The target was the CCA tRNA nucleotidyltransferase from Cytophagales.

Target sequence: MLKTIPEILNKLPGYSIFLKGVLTFKNQEYYIAGGAIRDLILNKSSNIKDIDIFVTQDIYDEVYFEKFVHYLNEFGKVEYGPYGSPRWFPNKGNLFYYDIVPYYKFNVGLGIENNINKILNQFDFTANAIAYDIKNNILLDPIDGIKDINNKILKAVRLDFPDSYISDKIKLSRLSALWFRFMHYSSKLNFVIEPLTLSWIKQNAHRIKELSTFEKYFFSPTINEDLLAVIEN

Starting nanobody, numbered sequentially along the chain: QVQLVESGGGLVQAGGTLKLSCAASGSISDFNSLAWYRQAPGKQRELVASITSDGRTAYADSVKGRFTISKDNAENTLYLRMNSLKPEDTAVYYCKAYLRFLLMKKDYWGQGTQVTVSS

Here is the predicted structure of the unmutated complex.
Amino acid sequence: MLKTIPEILNKLPGYSIFLKGVLTFKNQEYYIAGGAIRDLILNKSSNIKDIDIFVTQDIYDEVYFEKFVHYLNEFGKVEYGPYGSPRWFPNKGNLFYYDIVPYYKFNVGLGIENNINKILNQFDFTANAIAYDIKNNILLDPIDGIKDINNKILKAVRLDFPDSYISDKIKLSRLSALWFRFMHYSSKLNFVIEPLTLSWIKQNAHRIKELSTFEKYFFSPTINEDLLAVIEN
Amino acid sequence: QVQLVESGGGLVQAGGTLKLSCAASGSISDFNSLAWYRQAPGKQRELVASITSDGRTAYADSVKGRFTISKDNAENTLYLRMNSLKPEDTAVYYCKAYLRFLLMKKDYWGQGTQVTVSS
Repeated sequence: MLKTIPEILNKLPGYSIFLKGVLTFKNQEYYIAGGAIRDLILNKSSNIKDIDIFVTQDIYDEVYFEKFVHYLNEFGKVEYGPYGSPRWFPNKGNLFYYDIVPYYKFNVGLGIENNINKILNQFDFTANAIAYDIKNNILLDPIDGIKDINNKILKAVRLDFPDSYISDKIKLSRLSALWFRFMHYSSKLNFVIEPLTLSWIKQNAHRIKELSTFEKYFFSPTINEDLLAVIEN
Repeated sequence: QVQLVESGGGLVQAGGTLKLSCAASGSISDFNSLAWYRQAPGKQRELVASITSDGRTAYADSVKGRFTISKDNAENTLYLRMNSLKPEDTAVYYCKAYLRFLLMKKDYWGQGTQVTVSS
């Protein structure tokens, strides 16, 4: 696994340029996490259309992060500038991109964490909660996500997110957003839902009434009719 | 879907001023970033200016000092004030919004408004 990850990543557009930047700007840490790593482990790396890069810093230094983003812009195109969540397109004519997420811009209602294991503990399901440490060539799996990928199991990382609205203006609860993601990805990945997670999904079936709000702001979830029938019992 | 609708484009003499508006059907205070892009005929779409939710701005070198991006959260509107316009600013100008929550990310594009700068 660890020997093949760099080989697969090196086939992605711009990865060699990205890695040179990682090795140049050493005073921060870089992690690939979420769907790209899940799809790589599923042997579906051809499905990777974008990569989420989480960046942590032992000592907060926004200027150092900005210098890294400016490096990327010299070898491609950065959208949204160096602030917020910059997006890097290594090939100006290609739609493939890297979303760069500095730790202080990842807050899902549980606060900001400057530690990758704690960031992963705020993810939605275990199959997404895996990180690859680019500098050190280390795969981090604090929540047994690889086991669940291998068994094709959708299992919640946690179910105790605040059940408040994402914001006063986006009147969609955090737990409802999670509920739609579980429904969508269990269907899309063809994963079997772990029993405790399924029980929670059934107990929260009323959240379907927030579908139009979820679609307004995010996407139209794929929900198998068989799954709908199970939760409506 | 969140809808973005640009307005304020038109024909203007070189050296002139225009103010573009982008009205959003959703709340712009919740987007991680808002931006203006432009596309001249036969050219790739290019970033002009961006603004984050906390108000930090960035500009393309070609427009620095001449263009100002701003937003009004109460009116759900993004603005681009364009001063000292040049013929090379002639393009369709697009509004873009970026929303991120959990691992979800979504881009919204407007339909564009034409800006034409005559010499």

All structures and binding effects described here were computed predictions, not experimental measurements.

## Trial 1: Y98H

The first mutation, Y98H, replaced a tyrosine in the binder's CDR3 loop that rested against target Y80, S85 and R87. Predicted affinity was far lower than for the starting design. The variant could not be placed reliably on the target, but histidine's smaller, more polar ring probably covered this patch poorly. The starting design remained the template, the basis for further mutations.

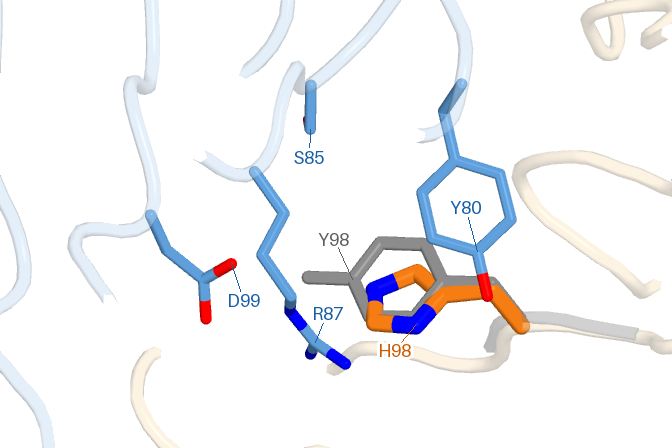
Y98H beside target Y80, S85 and R87, with the old side chain in gray, the new one in orange and target residues in blue. These views use one predicted model apiece and draw its polar contacts as dashes; the discussion ignores those that don't recur across predictions.

## Trial 2: K106R

K106R changed a CDR3 lysine that only grazed target Y217 and F218. The variant scored below the template. The arginine brushed target P82, Y83, G84 and Y217, while the binder shifted and lost contacts elsewhere, including the hydrogen bond from its D30 to target S167. The charge was unchanged, so arginine's bulkier tip may have been responsible.

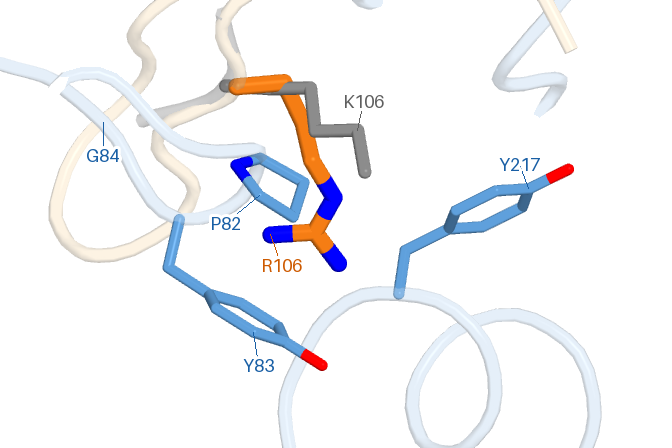
K106R with target P82, Y83, G84 and Y217.

## Trial 3: D54Y, R100S and L103F

D54Y in CDR2 came with R100S and L103F in CDR3. Binder D54 had formed a salt bridge with target K105, R100 had paired with target D52 and D99, and L103 had touched target F123 and N128. Together, the mutations were predicted to weaken binding.

In a shifted pose, the new tyrosine met target I112 and the phenylalanine lay against target D52, F54 and F123, while the serine made little contact. The added packing apparently did not repay the lost salt bridges, though no single mutation could be blamed.

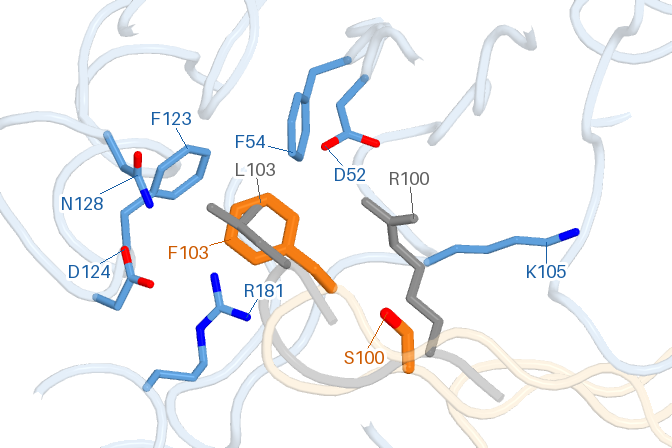
L103F and R100S among target D52, F54, K105, F123 and N128.

## Trial 4: R56Y

In CDR2, R56Y replaced an arginine that formed salt bridges with target E62 and E66 and leaned on target Y83. The modelled interaction got weaker. Tyrosine kept the Y83 contact but had no charge to offer the glutamates, which likely explained the loss.

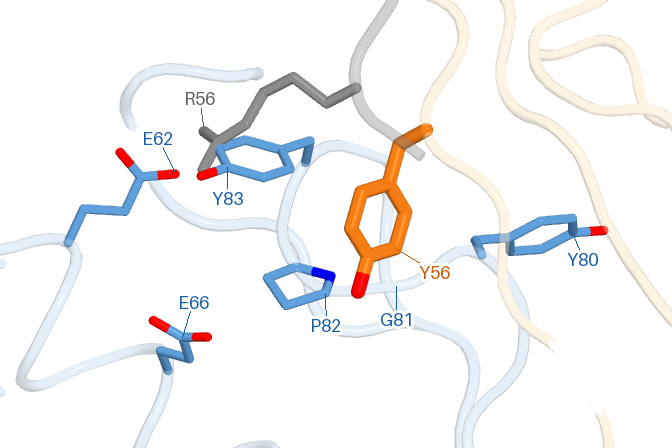
R56Y near target E62, E66 and Y83.

## Trial 5: L102G

L102G removed a CDR3 side chain that sat against target V108. This was expected to enhance affinity, and the variant became the template.

Glycine itself only skimmed target F106 and V108, but nearby contacts rearranged: binder K106 settled onto target F218, and binder M104 traded target F219 for A177. Glycine allows backbone angles that leucine cannot easily adopt, so it may have helped the loop seat itself.

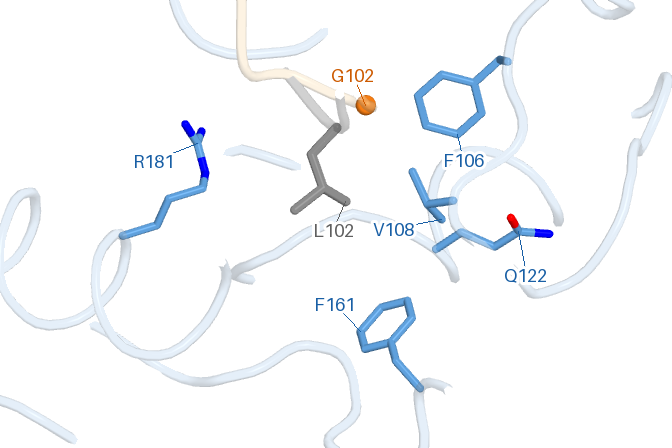
L102G with target F106 and V108.

## Trial 6: R56K

R56K put lysine in place of the CDR2 arginine, which in this template paired with target E62 and touched target Y83. Predicted affinity was lower. Lysine formed salt bridges with both target E62 and E66 but gave up Y83. Read alongside R56Y, this suggested that the site favored both a positive charge and a flat group to pack against the ring, and arginine supplied both.

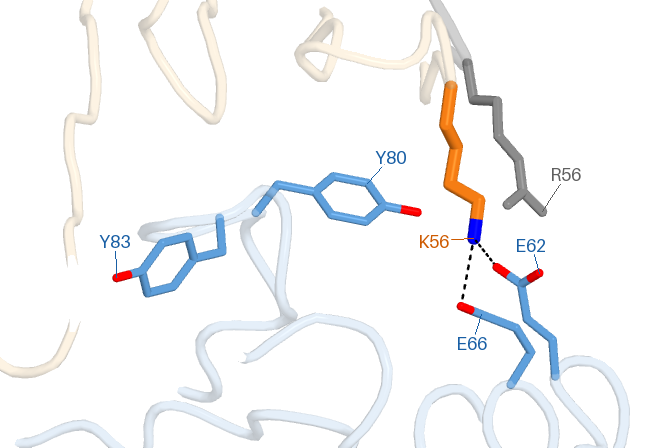
R56K beside target E62, E66 and Y83.

## Trial 7: Y98G

Y98G took away the CDR3 ring that lay on target Y80, S85 and R87. The variant scored far below the template and yielded no dependable model of the complex. As with histidine, the likeliest reason was the loss of tyrosine's broad packing surface.

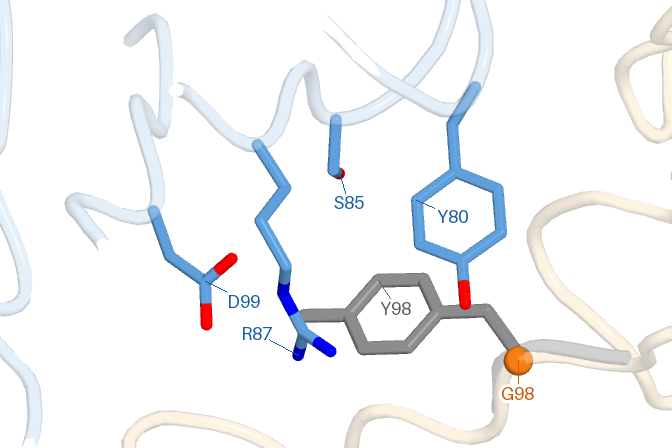
Y98G with target Y80, S85 and R87.

## Trial 8: G26K, S27L and R56Q

This trial combined G26K and S27L in CDR1 with R56Q in CDR2. Binder G26 had lightly touched target K216 and Y217, while S27 had contacted target K169 and made a backbone hydrogen bond to Y217. Binder R56 had engaged target E62 and Y83.

The set was predicted to weaken binding greatly, leaving the binder's position uncertain. Removing the charge at position 56 plausibly contributed, but its effect could not be separated from the CDR1 changes.

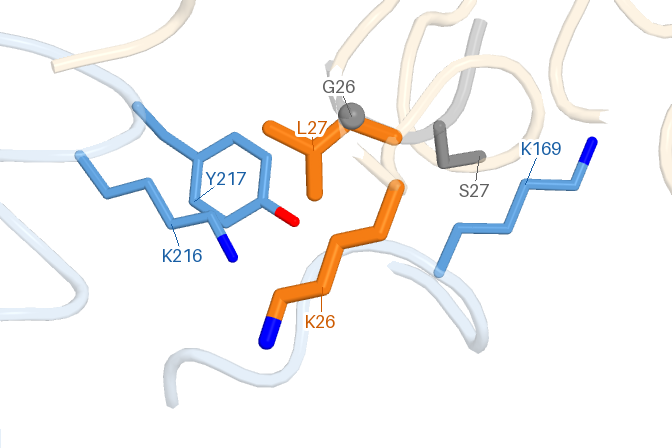
S27L and G26K near target K169, K216 and Y217.

## Trial 9: S33D

S33D introduced a negative charge in CDR1, where serine had rested on target Y80. The modelled interaction got stronger, and the mutation joined L102G in the template.

Aspartate kept the Y80 contact, reached target G84 and S85, and hydrogen-bonded to both the backbone and side chain of S85. A carboxylate is a good acceptor for such donors, and these bonds probably outweighed the lost contact between binder D30 and target I170.

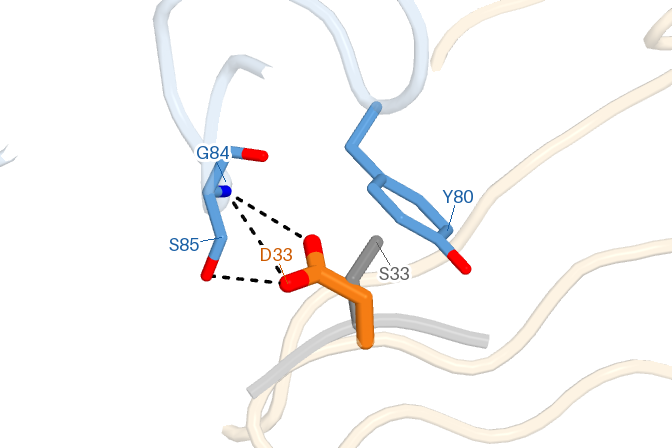
S33D with target Y80, G84 and S85.

## Trial 10: F31V, Y98E and L99W

F31V in CDR1 accompanied Y98E and L99W in CDR3. Binder F31 had touched target Y217, Y98 had covered target Y80 and S85, and L99 had nestled among target I170, Y217 and F218. Predicted affinity was far lower, and no trustworthy pose emerged. Losing Y98 might have been enough, given the earlier substitutions there, although tryptophan could also have crowded the leucine's site.

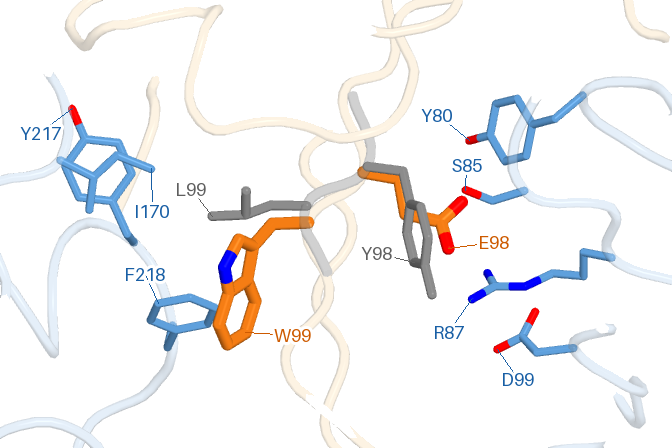
L99W and Y98E among target Y80, S85, I170, Y217 and F218.

## Trial 11: F101V

F101V shrank a CDR3 residue that contacted target V108, I166, R174 and F218. Predicted affinity was essentially unchanged, and the template was kept. Valine held on to I166 and F218 only, while contacts elsewhere were both gained and lost. The full ring seemed dispensable, perhaps because a smaller hydrophobic group preserved the most useful packing.

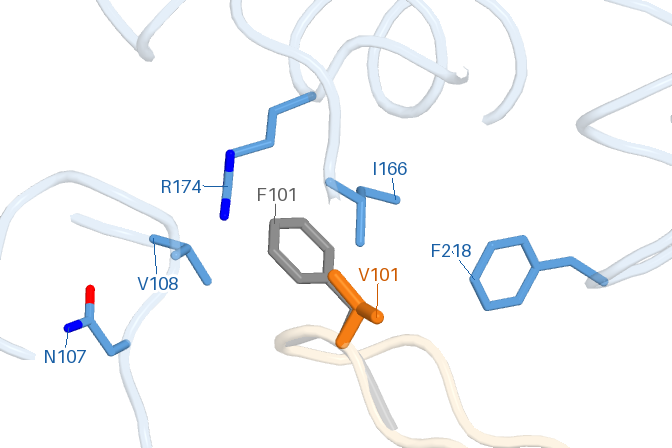
F101V beside target V108, I166, R174 and F218.

## Trial 12: A97V, F101Y and Y108M

A97V, F101Y and Y108M all fell in CDR3. Binder A97 had no stable target contact, and F101 lay against target V108, I166, R174 and F218. Binder Y108 rested on target Y217 and hydrogen-bonded to the backbone of target K216 and Y217. The combination was predicted to strengthen binding, and all three mutations entered the template.

Binder Y101 retained the ring's contacts and added a hydrogen bond to the backbone of target V108. The valine still made no lasting contact, and the methionine only brushed K216 and Y217. Elsewhere, binder K106 gained a hydrogen bond to the backbone of target F218, while binder K96 lost its salt bridge to target E79. The new hydrogen bonds may have helped, but no mutation was tested alone.

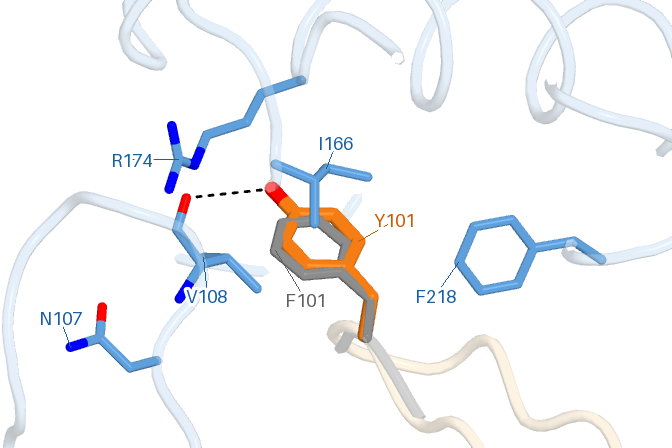
F101Y with target V108, I166, R174 and F218.

## Trial 13: K106L

K106L replaced the CDR3 lysine that now lay along target F218 and hydrogen-bonded to its backbone. The modelled interaction got much weaker. Leucine touched target Y217 instead, and binder F31 and L99 both lost their contacts with that residue. Since arginine had also fared worse in an earlier template, the position seemed to suit lysine's slender chain and small charged tip.

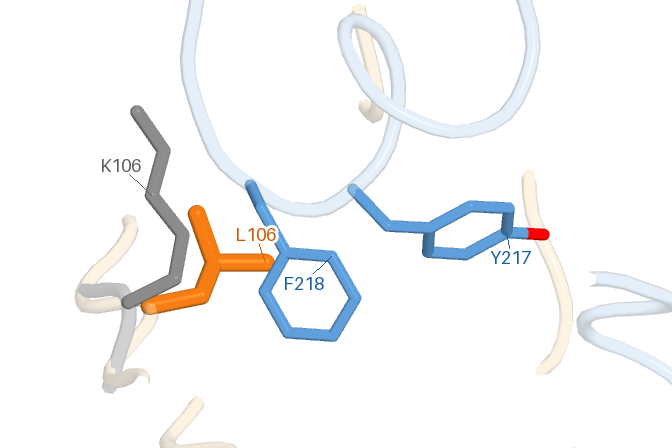
K106L beside target Y217 and F218.

## Trial 14: K96N, R100Y and G102M

K96N, R100Y and G102M were made together in CDR3. Binder K96 had hydrogen-bonded to target Y80 while sitting near the like charge of target R87. Binder R100 had paired with target D52, and G102 had skimmed target F106 and V108.

The variant scored far below the template, with no reliable placement to inspect. Any relief of charge repulsion was perhaps outweighed by losing the salt bridge or by restoring bulk at position 102.

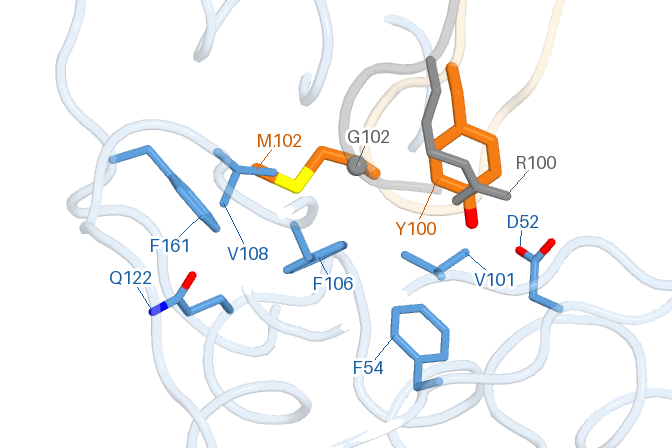
R100Y and G102M near target D52, F54, F106 and V108.

## Trial 15: S27R, R100K and K106D

S27R in CDR1 was combined with R100K and K106D in CDR3. Binder S27 had touched target K169, R100 had formed a salt bridge with target D52, and K106 had held target F218 through packing and a hydrogen bond.

These mutations were expected to reduce affinity sharply, and the template stayed as it was. The complex could not be modelled with confidence. Trouble from K106D would have fitted the other substitutions there, though an arginine beside the positive target K169 could also have contributed.

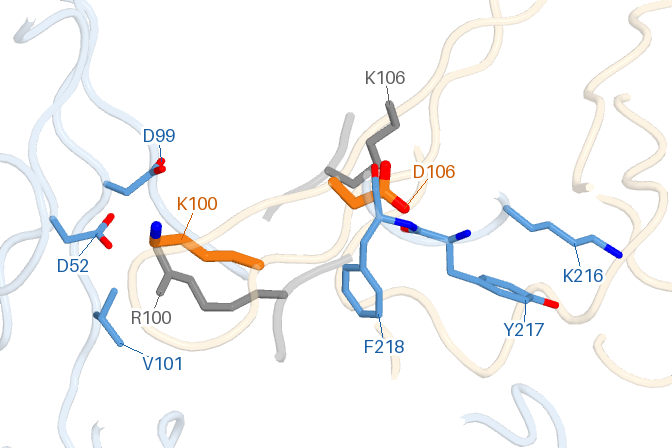
R100K and K106D with target D52, D99, Y217 and F218.

## The final design and what the predictions favored

The best design came from trial 12 and carried S33D, A97V, F101Y, L102G and Y108M. Its predicted affinity was far higher than the starting design's, and its interface was modelled with confidence.

Final sequence: QVQLVESGGGLVQAGGTLKLSCAASGSISDFNDLAWYRQAPGKQRELVASITSDGRTAYADSVKGRFTISKDNAENTLYLRMNSLKPEDTAVYYCKVYLRYGLMKKDMWGQGTQVTVSS

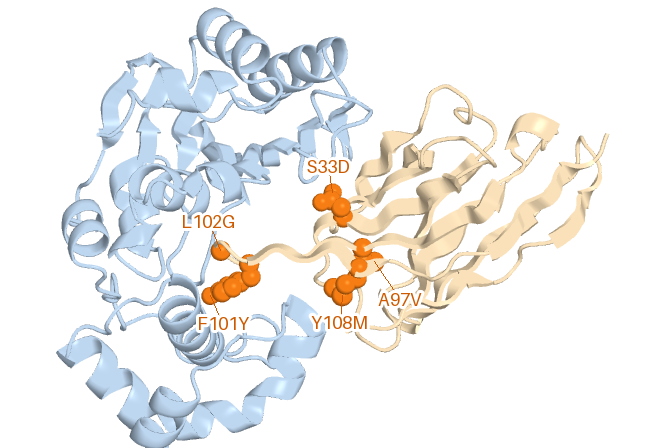
The final complex, with the target in pale blue, the binder in pale orange and the side chains that differ from the start as orange spheres.

The predictions favored an interface carried mainly by CDR3. Around target Y80 and S85, they preferred tyrosine at binder position 98 and a hydrogen-bonding aspartate at 33. Around target Y217 and F218, binder L99 and M104 supplied hydrophobic packing, though neither was tested alone, and lysine was preferred at 106. Binder position 101 accepted valine or an aromatic ring, while 102 did better with glycine than with leucine.

The target's acidic patches were met by positive side chains: binder R56 at target E62, binder R100 at target D52, and the untested binder K105 at target D50, D52 and D99. The case was clearest at position 56, where arginine offered charge and packing together. The predictions argued against trading these charges for neutral groups, against swapping arginine and lysine at 56 or 106, and most strongly against shrinking binder Y98 or putting leucine in place of binder K106.